Shaping a nanobody against the protease Prp

The site on ribosomal processing cysteine protease Prp, from Sporolactobacillaceae, poses a mixed chemical problem. Its helices, strands and loops set oily side chains beside polar and charged groups, and a binder must fit them all while paying for the water it displaces. Every structure and outcome here is computed, and no affinity has been measured.

The target sequence: MIQVQVKRTHERELQTVTITGHAEAGPYGYDLICAGVSAVTFGAVNAVEELCGVALDIEQSEDGGYLSCSIPESIQNNSREQVTLLLEGMLSSLRTIEASYSEHIQVNDRQGGGKRA

The starting nanobody: EVQLVESGGGLVQTGGSLRLSCTASGSISRMYAMGWYRQVPGTQYELVAGIEIGLGIAYEDSVKGRFTISRDNAKNTLYLQMNSLKPEDTGMYYCAGRRFGPYGMSWGQGTQVTVSS

The two are predicted to dock like this:
């Protein structure tokens, strides 16, 4: 199961998105849930760098089972709003996948956004 | 631009071992997919082993149990440990990766592996 953990500030501003695990929705190379999550995630990280000129703080495991994306603390406020919008868009897309494939992906956003249910 | 440089190729007898290294000029923490490809001249590239966020580690069927891919993010290096080598493993081995941002696939120049009978 893919786990998406969202960390926010006390003011509910997006700070970090962490993605762990594997969907296990098919054999390797045929796991459409993993492919979809990867496309949404990599697309959003690319859009942040291309459209906002901001390099996110990225950590990943050596085996591909962990990715963490954080908004850098040095970011300007107007850039933070734009980056946040793109990352909230990413989370919306991941929740769309979750709605159809809840046994393979879970989005956990305890401090922010609205509840999906 | 990240440059990839392979090393560790050479001539080895059937049943022997080689360890390939791929060193990046920059941080591989922004490489969401990395892998080793091989080509016999006049043929298409084939994926030998790869690491990708979400999908994890994968091997071509013919190398499973014999080859081990690993990455060391602190050293900016991708490895391929090749054991129990066979003549059919002969080819040019390329390191490749795809990083976050508006960049295409990065390729190394290749390292020759020749397995004699």
């Amino acid at each position: 199961m893919i786990q998406v953990q969202v960390k926010r500030t006390h003011e509910r501003e997006l700070q970090t998105v962490t993605i762990t695990g594997h969907a296990e929705a098919g054999p390797y190379g045929y796991d459409l849930i993993c492919a979809g999550v990867s496309a949404v995630t990599f697309g959003a990280v690319n859009a942040v760098e291309e459209l906002c000129g901001v390099a996110l703080d990225i950590e990943q495991s050596e085996d591909g089972g962990y990715l963490s994306c954080s908004i850098p603390e040095s970011i300007q406020n107007n850039s933070r709003e734009q980056v946040t919008l793109l990352l909230e868009g990413m989370l919306s897309s991941l929740r769309t996948i979750e709605a159809s494939y809840s046994e393979h992906i879970q989005v956990n956003d305890r401090q922010g956004g609205g509840k999906r249910a | 631009e990240v440059q990839l440089v392979e090393s560790g190729g050479g001539l080895v007898q059937t049943g022997g071992s080689l360890r390939l290294s791929c060193t990046a000029s920059g941080s591989i923490s922004r490489m969401y997919a990395m892998g080793w490809y091989r080509q016999v001249p006049g043929t298409q590239y084939e994926l030998v082993a790869g690491i990708e966020i979400g999908l994890g580690i994968a091997y071509e069927d013919s190398v499973k149990g014999r080859f081990t891919i690993s990455r060391d993010n602190a050293k900016n290096t991708l490895y391929l440990q090749m054991n129990s080598l066979k003549p059919e493993d002969t080819g040019m081995y390329y390191c490749a990766g795809r990083r976050f941002g508006p960049y295409g696939m990065s390729w190394g120049q290749g390292t020759q592996v020749t397995v004699s009978s």

Residues are numbered sequentially along each chain, without an antibody numbering scheme. Each variant is made from the reference, the best design so far, and compared with it. The starting nanobody, our first reference, has no reliably predicted binding position.

What happens with S to Q at position 29, Y to F at 32, G to F at 56 and Y to R at 103? Predicted affinity increases, and this variant becomes the reference. The nanobody now settles onto the site. In its CDR1 loop, Q29 rests against target E59 and hydrogen bonds with target Q60, while F32 meets target F42. In CDR2, F56 covers target C34 and A35. R103, in CDR3, makes no lasting contact. The rings plausibly bury nonpolar surface, but no single change can take the credit.

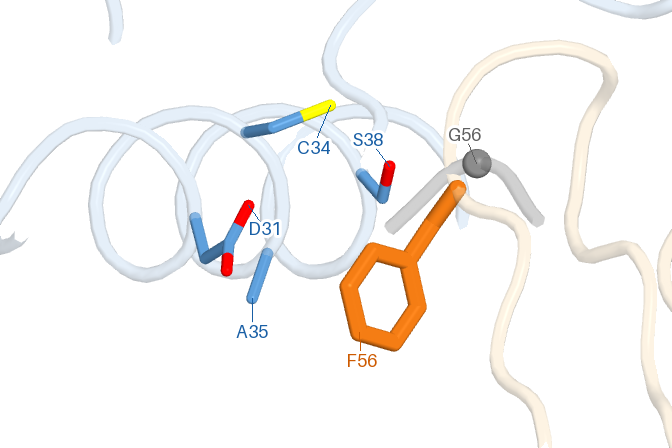
G to F at 56 near target C34 and A35, with the old binder laid onto the new pose, the old side chain gray, the new one orange and target residues blue. Here and below, any dashes link polar atoms that lie close in one sampled model; a bond that most other predictions lack is treated as absent in the text.

How does the binder fare with Q to F at position 29 and P to G at 102? Predicted affinity falls sharply, and no dependable pose remains. In the reference, Q29 bonds with target Q60, and P102 in CDR3 lies against target E50. Phenylalanine cannot replace an amide's hydrogen bond, and glycine loosens a loop, so either could be responsible.

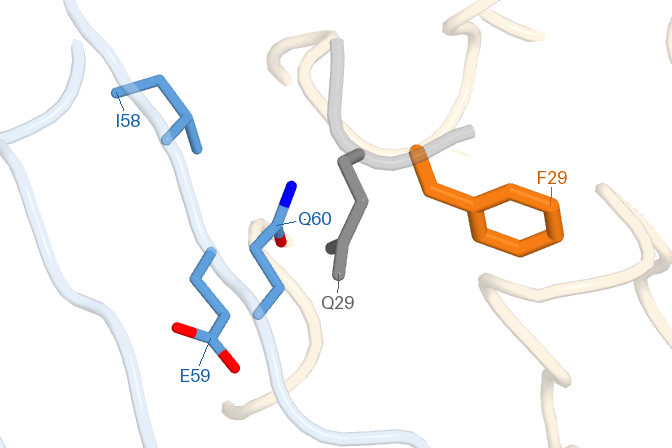
Q to F at 29, laid onto the earlier pose beside target I58, E59 and Q60.

What about R to L at position 30 alone? It is predicted to be severely damaging. This CDR1 arginine forms a salt bridge with target E49 and a hydrogen bond to the backbone of target L56. Leucine can supply neither, which probably explains why the binder can no longer be placed with confidence.

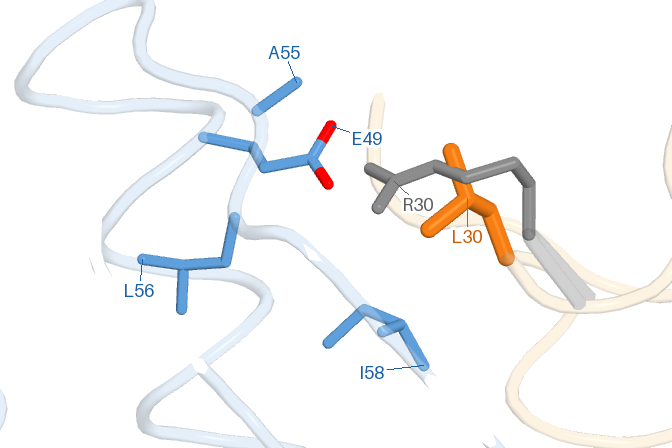
R to L at 30, laid onto the earlier pose near target E49 and L56.

What follows from L to S at position 55 with G to K at 101? The pair is expected to reduce affinity greatly, and the pose becomes uncertain. In the reference, L55 in CDR2 nestles against target I19 and G65, and the backbone of G101 in CDR3 bonds to target N46. Serine gives up nonpolar bulk, while lysine may crowd a close backbone approach.

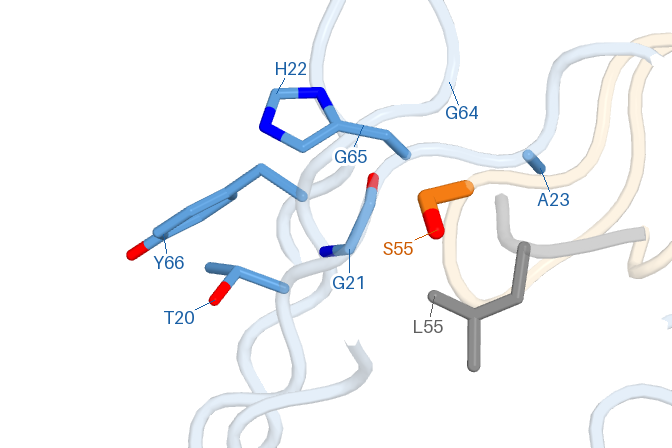
L to S at 55 among target T20, G21, G65 and Y66.

What happens with F to L at position 100? Predicted affinity is about level, so the reference stays. In CDR3, F100 touches target F42, V45 and I58, whereas leucine keeps F42 and V45 and trades I58 for N46. This helical patch seems to accept either hydrophobic shape.

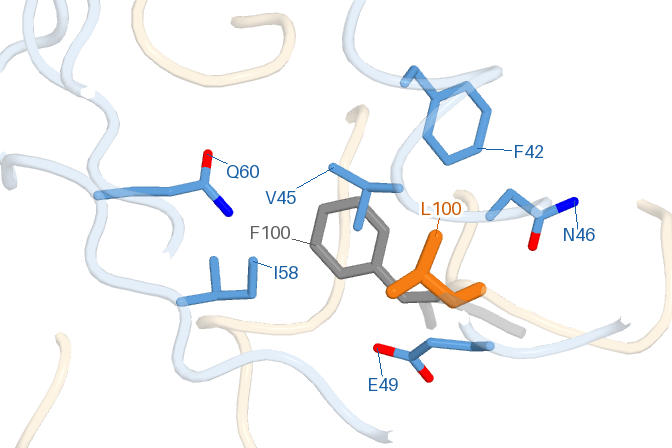
F to L at 100 beside target F42, V45, N46 and I58.

What comes of F to L at position 32, G to R at 54, L to I at 55 and I to V at 57? The variant underperforms badly in silico and has no trustworthy pose. In the reference, the backbone of G54 bonds to target Q60, G65 and Y66, an arrangement that may leave no room for arginine. Yet the packing of binder F32 and L55 is also at stake, so the cause is unresolved. Binder I57 only grazes target H22 and D63.

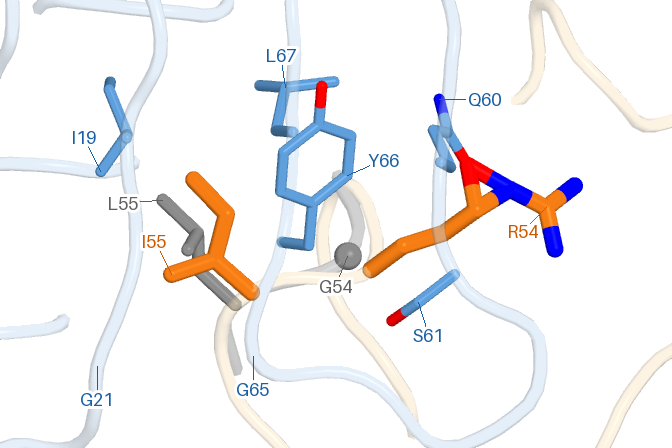
L to I at 55 and G to R at 54 near target I19, Q60, G65 and Y66.

How do I to K at position 53 and L to P at 55 compare with the reference? Predicted affinity drops steeply, with no settled pose. Binder I53 occupies a patch formed by target S38, T41, F42 and L67, where lysine would probably bury an unpaired charge. Proline shortens the side chain at 55 and may also distort CDR2.

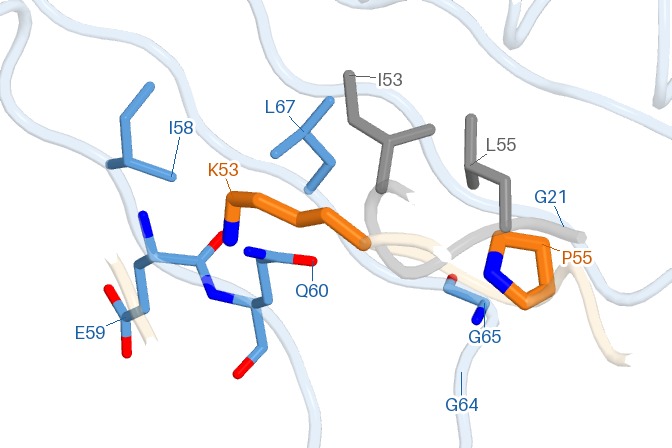
L to P at 55 and I to K at 53, laid onto the earlier pose near target Q60, G65 and L67.

What does F to Y at position 56 do? It is predicted to be tolerated, without gain, and is not kept. Either ring lies on target C34 and A35, although binder L55 loses its contact with target G65. The added hydroxyl appears to offer little.

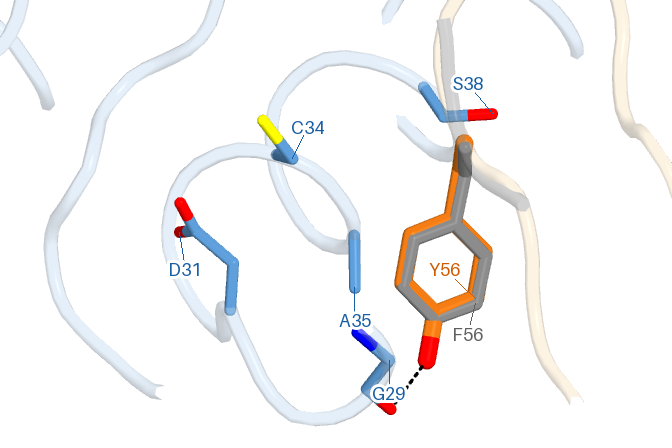
F to Y at 56 beside target D31, C34 and A35.

Where do G to D at position 54 and G to W at 101 lead? They are predicted to be very damaging, leaving the pose in doubt. Both binder glycines bond to the target through their backbones, so added side chains may clash or disfavor the loop shapes those bonds need.

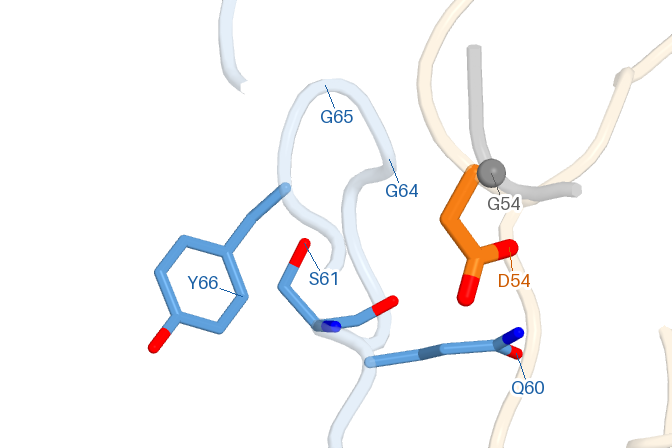
G to D at 54 near target Q60, S61, G65 and Y66.

What is the effect of E to I at position 52 with A to K at 58? The pair is expected to enhance affinity, and both CDR2 changes carry forward. Their own contacts do not explain why: residue 52 only brushes target S38 before and after, and 58 has no steady partner. Nearby, binder G54 gains a hydrogen bond to target S61, and binder L55 gains packing on target T20 and a backbone bond with G65. Binder I53 and F56 lose touch with target F42 and A35, respectively. The loop may be seating itself differently.

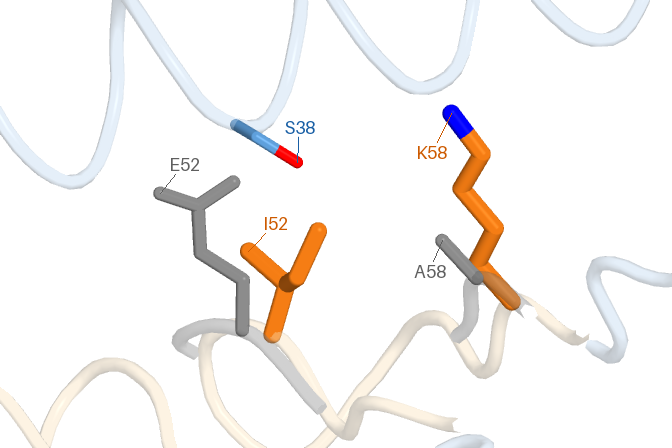
E to I at 52 and A to K at 58, drawn with target S38.

What about I to L at position 53? This variant outperforms the reference in silico and replaces it. Leucine keeps the contacts with target S38, T41 and L67 and adds F42, although binder F56 loses contact with target S38. The two side chains are the same size, so the gain probably comes from where they branch.

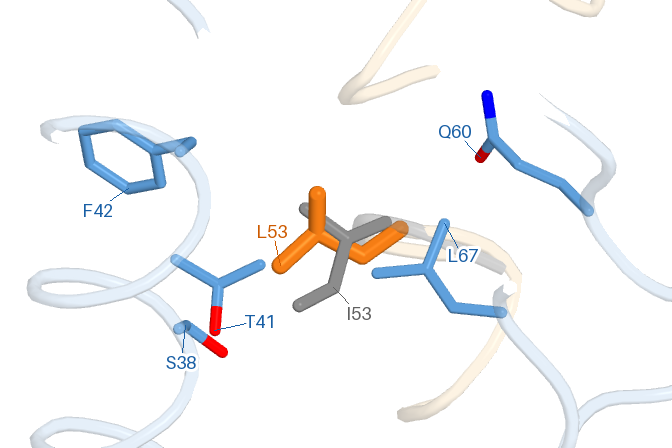
I to L at 53 among target S38, T41, F42 and L67.

How do Q to S at position 29 and L to I at 53 fare? Predicted affinity decreases greatly. Serine keeps the bond from its own backbone to target Q60, but loses glutamine's side-chain bond and its packing on target E59 and Q60. Isoleucine gives up target F42. Binder L55 also parts from target Y66, and binder F56 from target I2 and V37. Both reversions may contribute.

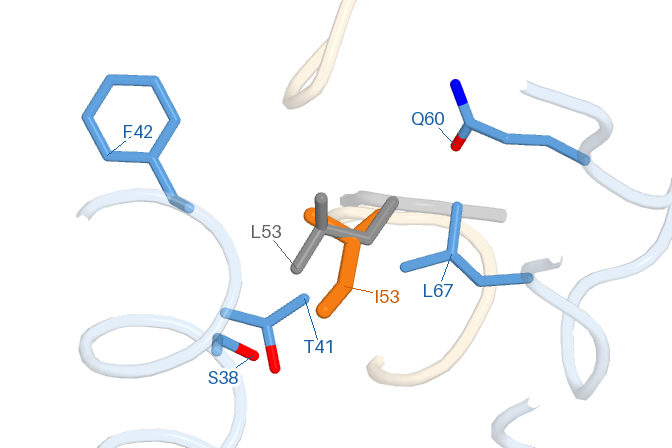
L to I at 53 near target S38, T41, F42 and L67.

What does R to K at position 30 do? It is expected to reduce affinity sharply. Lysine merely skims target A55, losing the salt bridge to target E49 and the bond to L56. Positive charge alone seems insufficient without arginine's reach and broad hydrogen-bonding tip.

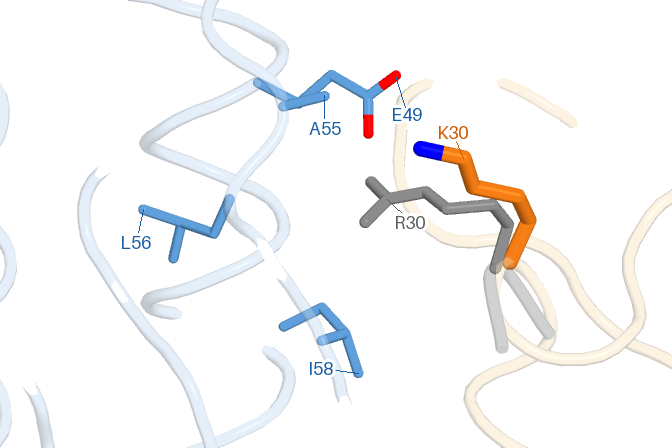
R to K at 30 beside target E49, A55 and L56.

What follows from M to N at position 31 with F to Y at 56? The variant underperforms by a wide margin in silico. Residue 31, in CDR1, keeps its backbone bond to target Q60. The ring at 56 stays on target C34 but trades I2 and V37 for Y30 and A35. Binder G54 and L55 lose backbone bonds to target Y66 and G65, which may outweigh new contacts of binder I52 with target F42 and binder N73 with target E62. Tyrosine was tolerated earlier, so asparagine or the altered CDR2 setting may matter.

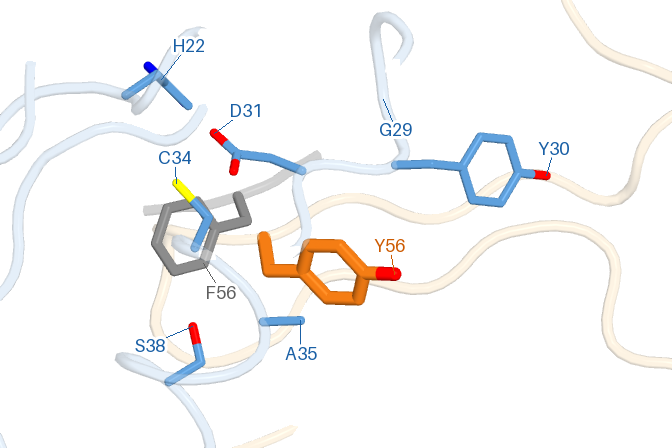
F to Y at 56 near target Y30, C34 and A35.

What comes of M to F at position 31 and G to E at 104? The pair is predicted to be advantageous and joins the reference. Direct contacts offer no explanation: residue 31 retains its backbone bond to target Q60, and 104 in CDR3 has no lasting partner in either form. The effect may be indirect, as binder I52 now presses on target S38 and F42. Meanwhile, binder R30 loses its bond to target L56, and binder P102 leaves target E50.

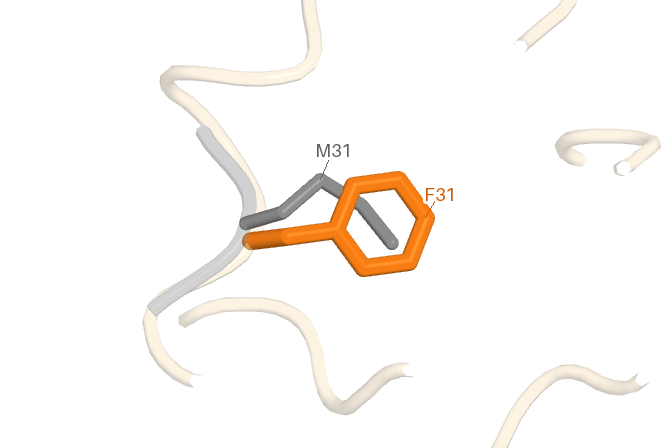
M to F at 31, with no target residue close enough to draw.

How do I to S at position 28 and A to M at 33 compare? Predicted affinity is essentially unchanged, and neither CDR1 change is kept. Residue 28 still grazes target Q60 and 33 still lacks a steady contact, which may explain the tolerance. Binder N73 gains packing on target E62, while binder F100 loses target F42.

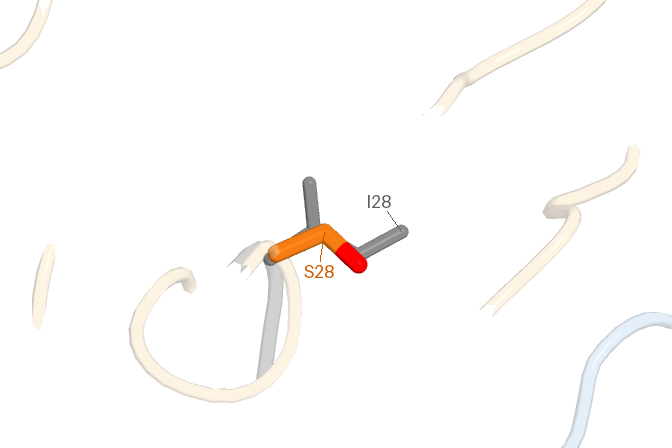
I to S at 28, with no target residue near enough to show.

What happens with F to Y at position 32, L to Y at 53, F to V at 56 and F to Y at 100? Predicted affinity plunges, and no reliable pose emerges. Binder F32, L53 and F100 all touch target F42 in the reference, so three tyrosines may crowd that cluster or bury hydroxyls. Valine may also fall short of target I2 and C34, which binder F56 covers.

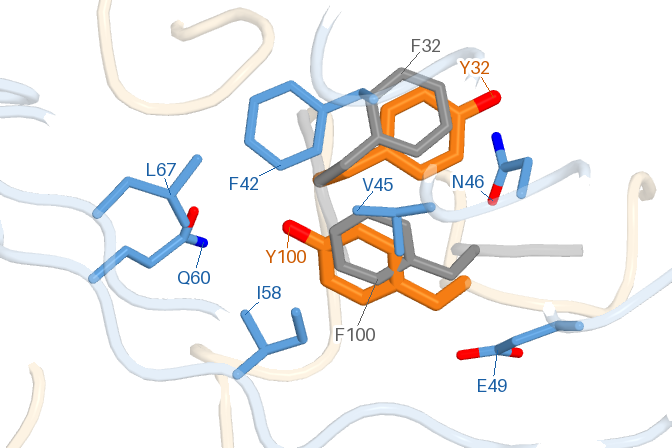
F to Y at both 100 and 32, near target F42, V45 and I58.

What is the effect of F to L at position 32, I to N at 52, L to P at 53 and L to R at 55? The set is predicted to be highly damaging, with no convincing pose. The first three changes alter the nonpolar cover over target F42, and arginine brings charge where binder L55 meets target I19, G65, Y66 and L67. Lost packing is a likely cause, though the effects cannot be separated.

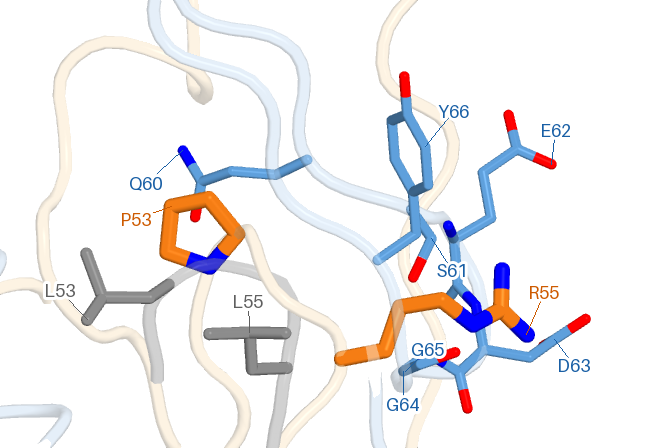
L to R at 55 and L to P at 53, laid onto the earlier pose near target Q60, G65 and Y66.

The best design is the variant that adds F31 and E104, carrying Q29, F32, I52, L53, F56, K58 and R103 from earlier changes. It far outperforms the start in silico, and its interface is confidently predicted.

Its sequence: EVQLVESGGGLVQTGGSLRLSCTASGSIQRFFAMGWYRQVPGTQYELVAGIILGLFIKYEDSVKGRFTISRDNAKNTLYLQMNSLKPEDTGMYYCAGRRFGPREMSWGQGTQVTVSS

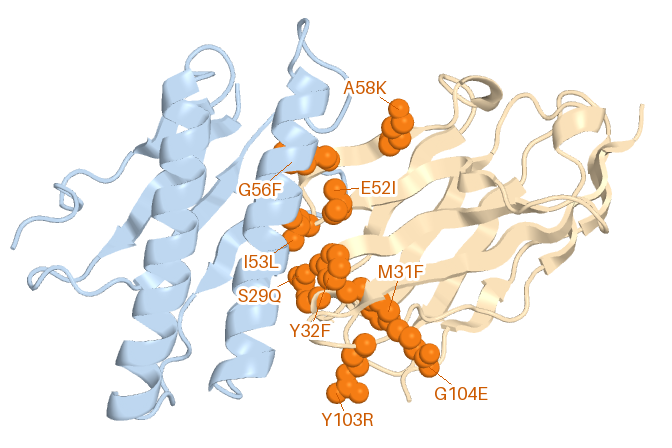
The whole final complex, with the target pale blue, the binder pale orange and side chains that differ from the start as orange spheres.

The predictions favor a binder that surrounds target F42 with nonpolar side chains at 32, 52, 53 and 100. Leucine is preferred to isoleucine at 53, while phenylalanine or leucine serves at 100. Binder L55 and F56 extend that cover toward target I19 and C34. The favored polar partners are glutamine at 29 for target Q60 and arginine at 30 for target E49. Glycines at 54 and 101 supply backbone hydrogen bonds, and framework R71 and N73 bond to target Q60 and E62. The clearest thing to avoid is replacing binder R30, even with lysine. On the less direct evidence of combined changes, the predictions also discourage enlarging those two glycines, or putting polar side chains or proline at 53 and 55.